User: The target is a chitin-binding type-2 domain-containing protein from Decapoda: MKWSIVLVAVSLAVASGQTGKQCAADISAKCPPPGIGTEPVFFEVPEHCSQYCECSNGIAWLFVCARGTLWDTWIEECIADYLVDCGSRPNP

The starting antibody Fv, numbered sequentially along each chain (H: for heavy, L: for light, target residues unprefixed), is: VH: QVQLVQSGAEVKKPGASVKVSCKGSGYTFTDYFMHWVRQAPGQRLEWIGEIRPSRGKAKYNQKFKGRVTLTVDISASTAYMELSSLRSEDTAVYYCARFDVDLDGGFRVDIWGQGTLVTVSS VL: DVVMTQSPLSLPVTPGEPASISCRSSQSLSPDKGGYRLNWYLQKPGQSPQLLIYGASNRFSGVPDRFSGSGSGTDFTLKISRVEAEDVGVYYCMQLNKPPATFGQGTKVEIK

Predicted structure:
């Protein structure tokens, strides 16, 4: 099974991505208003390469990539950590 | 067999627009990004942008901001690049190319279309 | 933009001799674990580019083992251990680390 299938969103409700926490308020302020747009909106977490924010109903929610994966800002997915350039984002 | 087949050569006047098509076959079109790259005569390859068909989301080289639009028709497994306000320096061969992230360790732009010559002249 | 600088720009070779092409980036391309977003392409006369090397050092399927890639950080090298007549064309490095994707100027390899 090729990596290209990983570009499809992970479907499990108990996937390690969901935290139940909100991202910083300045990130949430960038989310589109509820009911606007059909495409997912994501933001990086400046303090953690393994984390990202996803907008839902005007609020940015915090997600954590599964173990061994990091958030890639170009393709907007958690992919194998050795493929990701974190840039200025720490990987603590 | 994976193929990208592009539309034929175009001759345009300055100020016109051109729309190049790129039909993918032999693979699941929505599993891969499509990149667009051009090569003016004697010049290096230049990235125009990319589109993710599953989301319809495009990203552009800022050099082309406001003049290029990338779209897809998923039902036809076809990507389109439209370039407006053409200038003589836009004369180039335009390529589409498939992008893949491989578990074997790489970001691969692996399959390229045959190229479409766009000539902009008075 | 990340600037990719190739040298030499022209490389006449005798068949059977080695060839080496350098590509330098203006910014580091290195993830910590070496999965670099640097690719090498060959564009034969009248053809579209074809992928030779991805991730700095991985040969693409069907590419002969006389081609090898290496490097890290800002400095990358493509080597051809024994140049054959079918290897003539223009070689490009490409980075996919930071948008926009950028290419080197090309290195024209030709038989002398």
């Amino acid at each position: 099974m090729k990596w290209s299938i990983v570009l499809v969103a992970v479907s499990l409700a108990v996937a390690s991505g969901q935290t139940g926490k909100q991202c910083a308020a300045d990130i949430s302020a960038k989310c589109p208003p509820p009911g606007i747009g059909t495409e997912p909106v994501f933001f990086e977490v400046p303090e953690h390469c393994s984390q990202y924010c996803e907008c839902s109903n005007g609020i940015a929610w915090l997600f954590v990539c599964a173990r061994g994966t990091l958030w890639d800002t170009w393709i907007e997915e958690c992919i194998a950590d050795y493929l990701v350039d974190c840039g200025s984002r720490p990987n603590p | 067999q994976v193929q990208l087949v592009q539309s034929g050569a175009e001759v345009k006047k300055p100020g016109a627009s051109v729309k190049v098509s790129c039909k993918g076959s032999g693979y699941t079109f929505t599993d891969y990004f499509m990149h667009w790259v051009r090569q003016a005569p004697g010049q290096r390859l230049e990235w125009i942008g990319e589109i993710r068909p599953s989301r319809g989301k495009a990203k552009y080289n800022q050099k082309f901001k406001g003049r290029v639009t990338l779209t897809v028709d998923i039902s036809a497994s076809t990507a389109y690049m439209e370039l407006s306000s053409l200038r003589s320096e836009d004369t180039a061969v335009y390529y589409c190319a498939r992008f893949d992230v491989d578990l074997d360790g790489g970001f691969r732009v692996d399959i390229w279309g045959q190229g479409t010559l766009v000539t902009v002249s008075s | 933009d990340v600037v990719m600088t190739q040298s030499p720009l022209s490389l006449p070779v005798t068949p059977g001799e080695p060839a080496s092409i350098s590509c330098r980036s203006s910014q580091s391309l290195s993830p910590d674990k070496g999965g670099y977003r640097l690719n090498w392409y060959l564009q034969k006369p009248g053809q579209s580019p074809q992928l030779l090397i991805y991730g700095a050092s991985n040969r693409f399927s069907g590419v002969p083992d006389r081609f090898s890639g290496s490097g890290s950080g800002t400095d990358f090298t493509l080597k051809i251990s024994r140049v054959e007549a079918e290897d003539v064309g223009v070689y490009y490095c490409m980075q996919l680390n930071k948008p926009p994707a950028t290419f080197g100027q090309g290195t024209k390899v030709e038989i002398k």

Advisor: Every structure and outcome here is computed, and none is measured.

User: L:Asn97 rests against the target's Asp85 and hydrogen-bonds to it. How does L:N97G look for binding?

Advisor: Poor; predicted binding deteriorates. The variant has no reliable pose, but glycine lacks a side chain, so losing the hold on Asp85 is a likely cause.

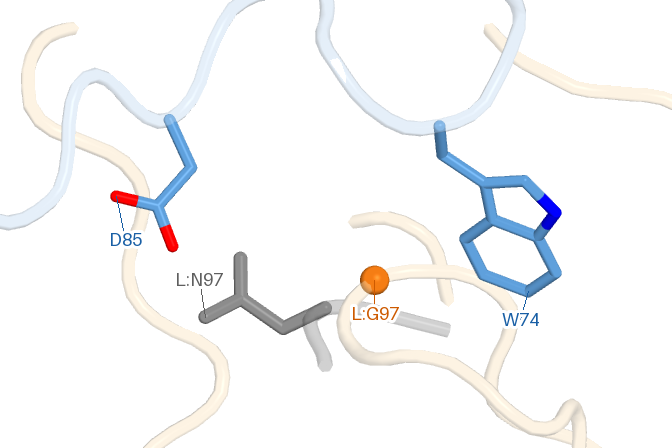
L:N97G near Trp74 and Asp85, with the old side chain gray, the new residue orange and target residues blue. The close-ups each come from a single predicted structure, whose polar contacts are dashed; a bond that most other predictions lack is treated as absent in the text.

User: In CDR-H3, H:Phe107 lies against Ile79 and Leu83. How does H:F107Y alter recognition of the target?

Advisor: Predicted recognition worsens. The new contacts are uncertain, though the added hydroxyl may be awkward to bury among hydrophobic side chains.

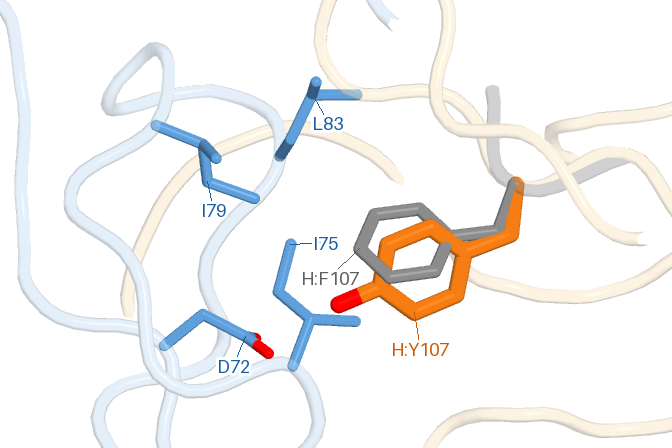
H:F107Y overlaid on the baseline pose, with Asp72, Ile75, Ile79 and Leu83.

User: H:Phe33 touches Ile75, while H:Arg52 hydrogen-bonds to that residue's backbone and salt-bridges Glu77. Does H:F33Y with H:R52L outperform the baseline?

Advisor: No, it is predicted to underperform badly, with no dependable pose. Leucine cannot make arginine's polar contacts, which may matter, but either substitution could be responsible.

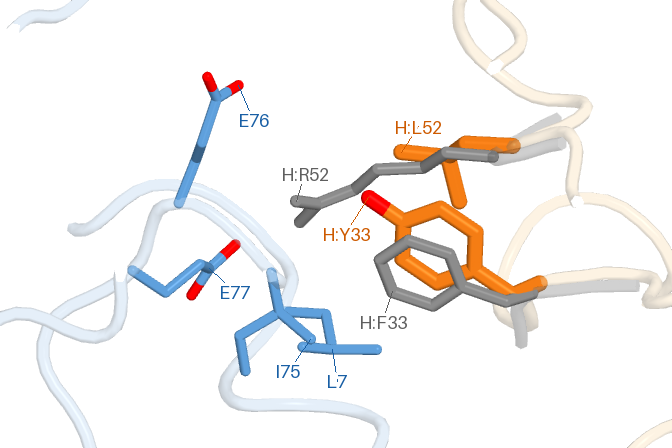
H:F33Y and H:R52L overlaid on the baseline pose, with Leu7, Ile75, Glu76 and Glu77.

User: L:Leu96 in CDR-L3 sits against Trp74. If L:L96S were made, would binding suffer?

Advisor: Yes, predicted binding suffers severely. No clear pose emerges; small, polar serine probably leaves the tryptophan ring without part of its hydrophobic cover.

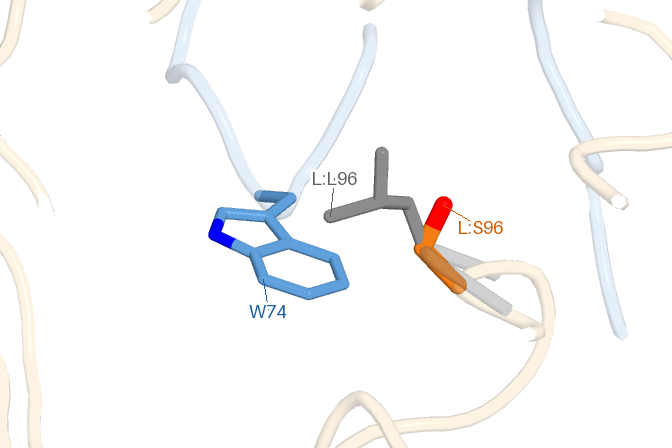
L:L96S overlaid on the baseline pose, beside Trp74.

User: H:Arg55 forms a salt bridge with Glu77. How does H:R55V look when paired with L:L96F, at the leucine touching Trp74?

Advisor: Very poor; modelled binding deteriorates sharply, and the pose is unresolved. Phenylalanine might crowd Trp74, but its effect cannot be separated from valine's.

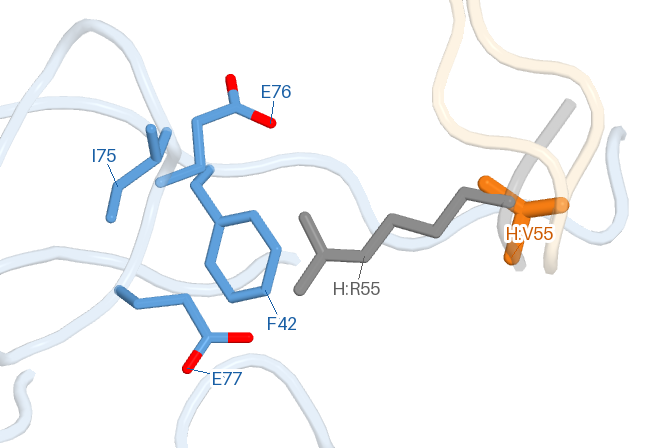
H:R55V overlaid on the baseline pose, with Phe42, Ile75, Glu76 and Glu77.

User: How does H:R55Y alone, replacing the same CDR-H2 partner of Glu77, alter recognition?

Advisor: Predicted recognition improves, and this variant becomes the baseline. H:Tyr55 settles against Pro40 in place of the Glu77 bridge. Salt bridges from H:Asp100 to Lys2 and L:Lys33 to Asp81 also disappear. Aromatic rings pair well with proline, which may outweigh those losses.

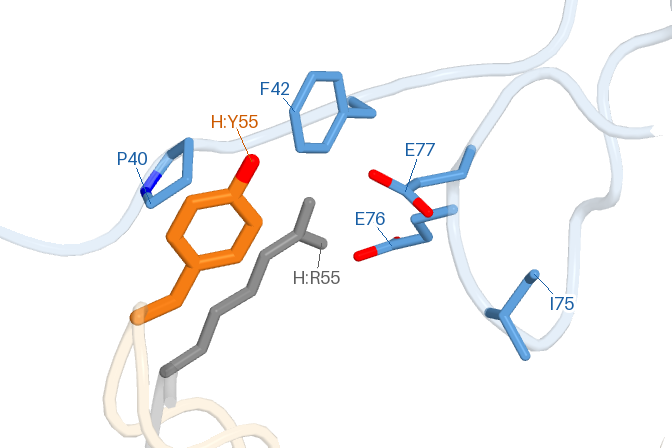
H:R55Y with Pro40, Phe42, Ile75, Glu76 and Glu77.

User: H:Phe33 still touches Ile75, and H:Arg52 still holds Glu77 and the Ile75 backbone. Does H:F33I with H:R52M outperform the new baseline?

Advisor: No, it underperforms by a wide margin in the prediction and cannot be placed reliably. Both variants lacking H:Arg52 fare badly, suggesting that its charge and hydrogen bond matter, although both also replace H:Phe33.

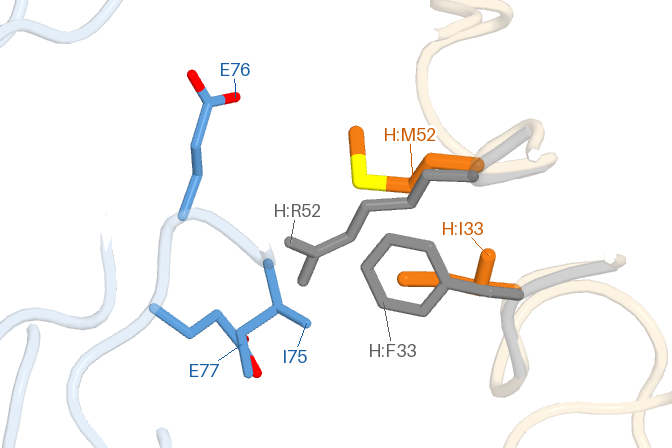
H:F33I and H:R52M overlaid on the baseline pose, with Ile75, Glu76 and Glu77.

User: L:Lys33 leans on Tyr82, and H:Phe33 on Ile75. Would binding suffer with H:F33V and L:K33Y together?

Advisor: Yes, binding is expected to suffer. L:Tyr33 contacts Leu70, Asp81 and Tyr82 and hydrogen-bonds to Asn91, while L:Pro31 gains contact with Asp85. However, H:Val33 has no stable hold on the target. Losing the ring against Ile75 may outweigh the gains, though neither substitution is tested alone.

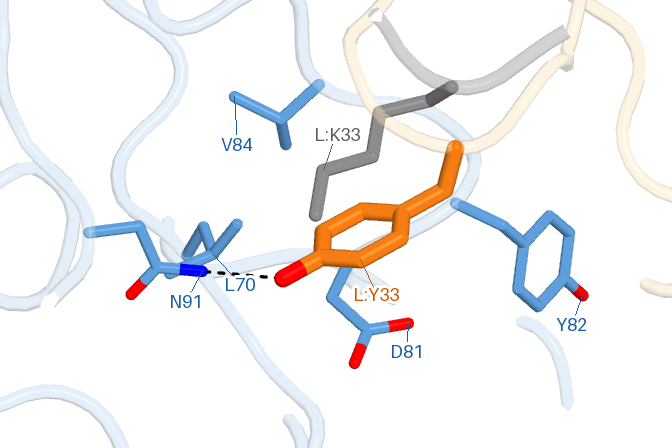
L:K33Y with Leu70, Asp81, Tyr82, Val84 and Asn91.

User: In CDR-L1, L:Gly35 shares a backbone hydrogen bond with Tyr82, and L:Arg37 salt-bridges Asp72 and hydrogen-bonds to the Leu83 backbone. How does L:G35M with L:R37H look?

Advisor: Very poor; predicted binding falls steeply, without a trustworthy pose. Histidine, shorter and mostly neutral, probably cannot replace arginine's bridge, and methionine may distort the loop. Their separate contributions are unknown.

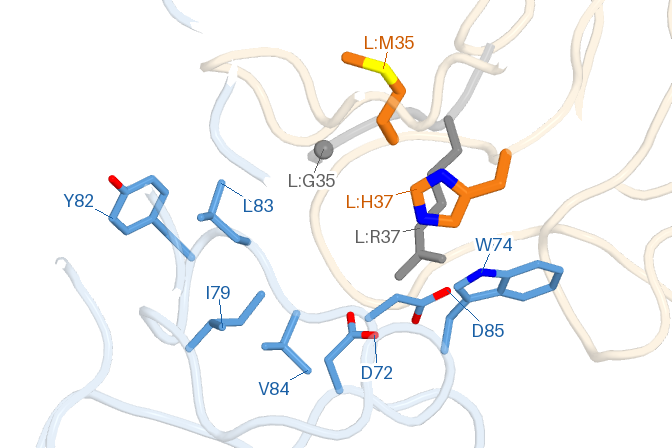
L:G35M and L:R37H with Asp72, Trp74, Ile79 and Tyr82 through Asp85.

User: In that same loop, L:Pro31 only grazes Asp85. How does L:P31I alter recognition?

Advisor: Modelled recognition improves, so L:P31I joins H:R55Y in the baseline. Isoleucine lies along Leu83, Val84 and Asp85, and the H:Asp100 bridge to Lys2 returns. The branched side chain probably covers this largely hydrophobic stretch more fully.

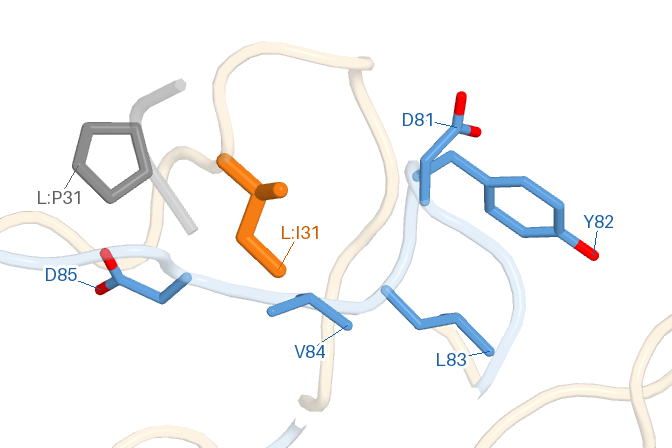
L:P31I with Asp81, Tyr82, Leu83, Val84 and Asp85.

User: H:Val101 in CDR-H3 contacts Ile75. Does the H:V101L variant outperform the baseline?

Advisor: No, they are predicted to perform alike, so valine stays. Leucine makes no lasting target contact, suggesting that this position's contact with Ile75 contributes little.

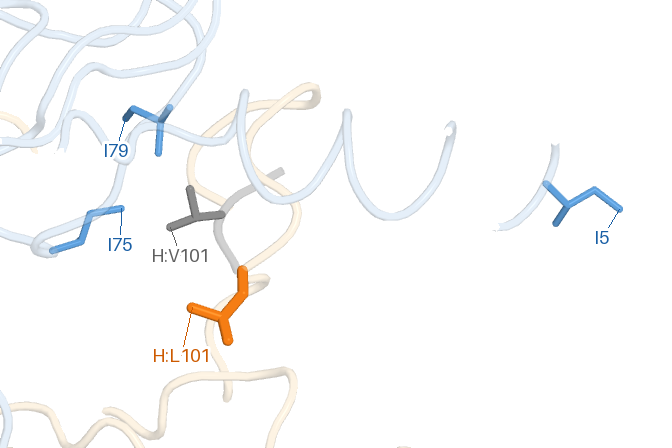
H:V101L with Ile5, Ile75 and Ile79.

User: If H:F33P alone replaced the CDR-H1 ring that meets Ile75, would binding suffer?

Advisor: Yes, predicted binding suffers. Proline keeps no consistent target contact, and the pose shifts. H:Trp47 loses Trp74, H:Val101 loses Ile75, and H:Asp100 loses Lys2. L:Asp32 gains a hydrogen bond to the Cys86 backbone but presses against the similarly charged Asp85. The missing ring is a plausible cause, though proline may also disturb the backbone.

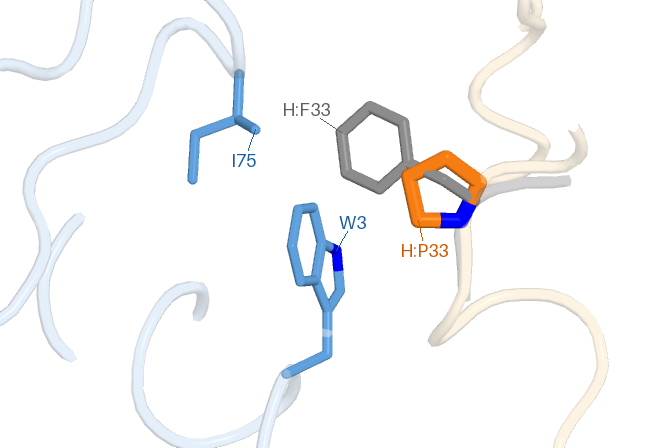
H:F33P with Trp3 and Ile75.

User: In the baseline, L:Asp32 has no regular target partner, and L:Asn97 hydrogen-bonds to Asp85. How does L:D32S with L:N97K look?

Advisor: Promising: predicted binding improves, and both substitutions are kept. L:Ser32 touches Cys86 and hydrogen-bonds to its backbone, while L:Lys97 salt-bridges Asp85. H:Phe107 gains Trp74, and L:Lys33 regains its Asp81 bridge. Meanwhile, H:Trp47 loses Trp74, H:Val101 loses Ile75, and H:Leu103 loses Ile79. Removing a negative charge and adding a positive one probably suits this acidic patch, but neither substitution can take the credit alone.

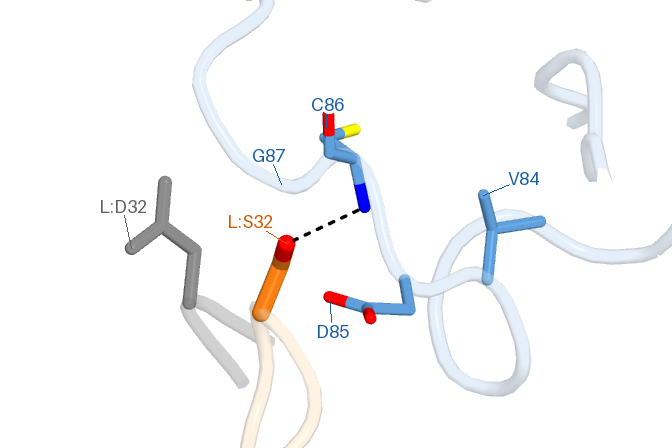
L:D32S with Val84, Asp85, Cys86 and Gly87.

User: L:Ser61 in CDR-L2 makes no persistent target contact. How does L:S61G alter recognition?

Advisor: Predicted recognition is essentially unchanged, and serine stays. Glycine finds no stable partner either, so this position probably matters little to the interface.

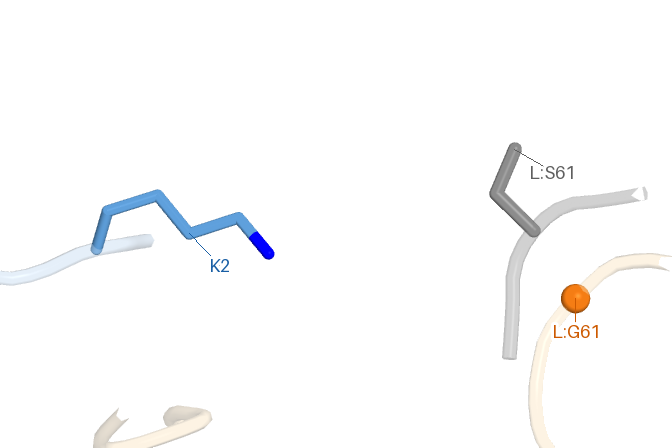
L:S61G with the target's Lys2.

User: H:Phe107 now rests on Trp74 and Ile75, while L:Gly34 just brushes Tyr82. Does H:F107V with L:G34W outperform the baseline?

Advisor: No, its predicted binding is far worse, and its contacts cannot be assigned with confidence. Valine may leave a hydrophobic gap, tryptophan may crowd CDR-L1, or both.

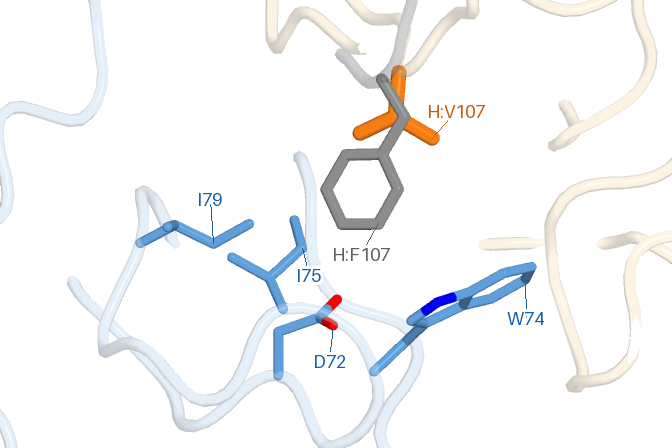
H:F107V overlaid on the baseline pose, with Asp72, Trp74, Ile75 and Ile79.

User: Which design is best overall?

Advisor: The one carrying H:R55Y, L:P31I, L:D32S and L:N97K, which is predicted to bind far better than the starting design: VH: QVQLVQSGAEVKKPGASVKVSCKGSGYTFTDYFMHWVRQAPGQRLEWIGEIRPSYGKAKYNQKFKGRVTLTVDISASTAYMELSSLRSEDTAVYYCARFDVDLDGGFRVDIWGQGTLVTVSS VL: DVVMTQSPLSLPVTPGEPASISCRSSQSLSISKGGYRLNWYLQKPGQSPQLLIYGASNRFSGVPDRFSGSGSGTDFTLKISRVEAEDVGVYYCMQLKKPPATFGQGTKVEIK

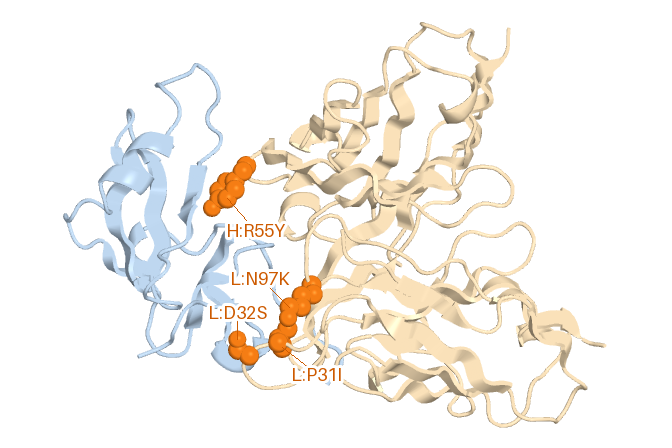
The final complex, with the target pale blue, the binder pale orange and side chains that differ from the start as orange spheres.

User: What does this target want from a binder?

Advisor: The predictions favor a hydrophobic centre around Trp74 and Ile75, with phenylalanines at H:33 and H:107 and leucine at L:96. Around it, they favor tyrosine at H:55 against Pro40 and isoleucine at L:31 beside Leu83.

They also favor positive side chains facing several target acids: H:Arg52 for Glu77, L:Arg37 for Asp72 and L:Lys97 for Asp85, with a small, neutral serine at L:32 reaching Cys86. Support for these choices comes from paired substitutions, and H:55 shows that a salt bridge is not always the best option.

They argue against removing or hydroxylating the central rings, serine at L:96, glycine at L:97, replacing H:Arg52 or L:Arg37, and adding bulk at L:Gly34 or L:Gly35. Of these, only H:F33P, H:F107Y, L:L96S and L:N97G are tested in isolation.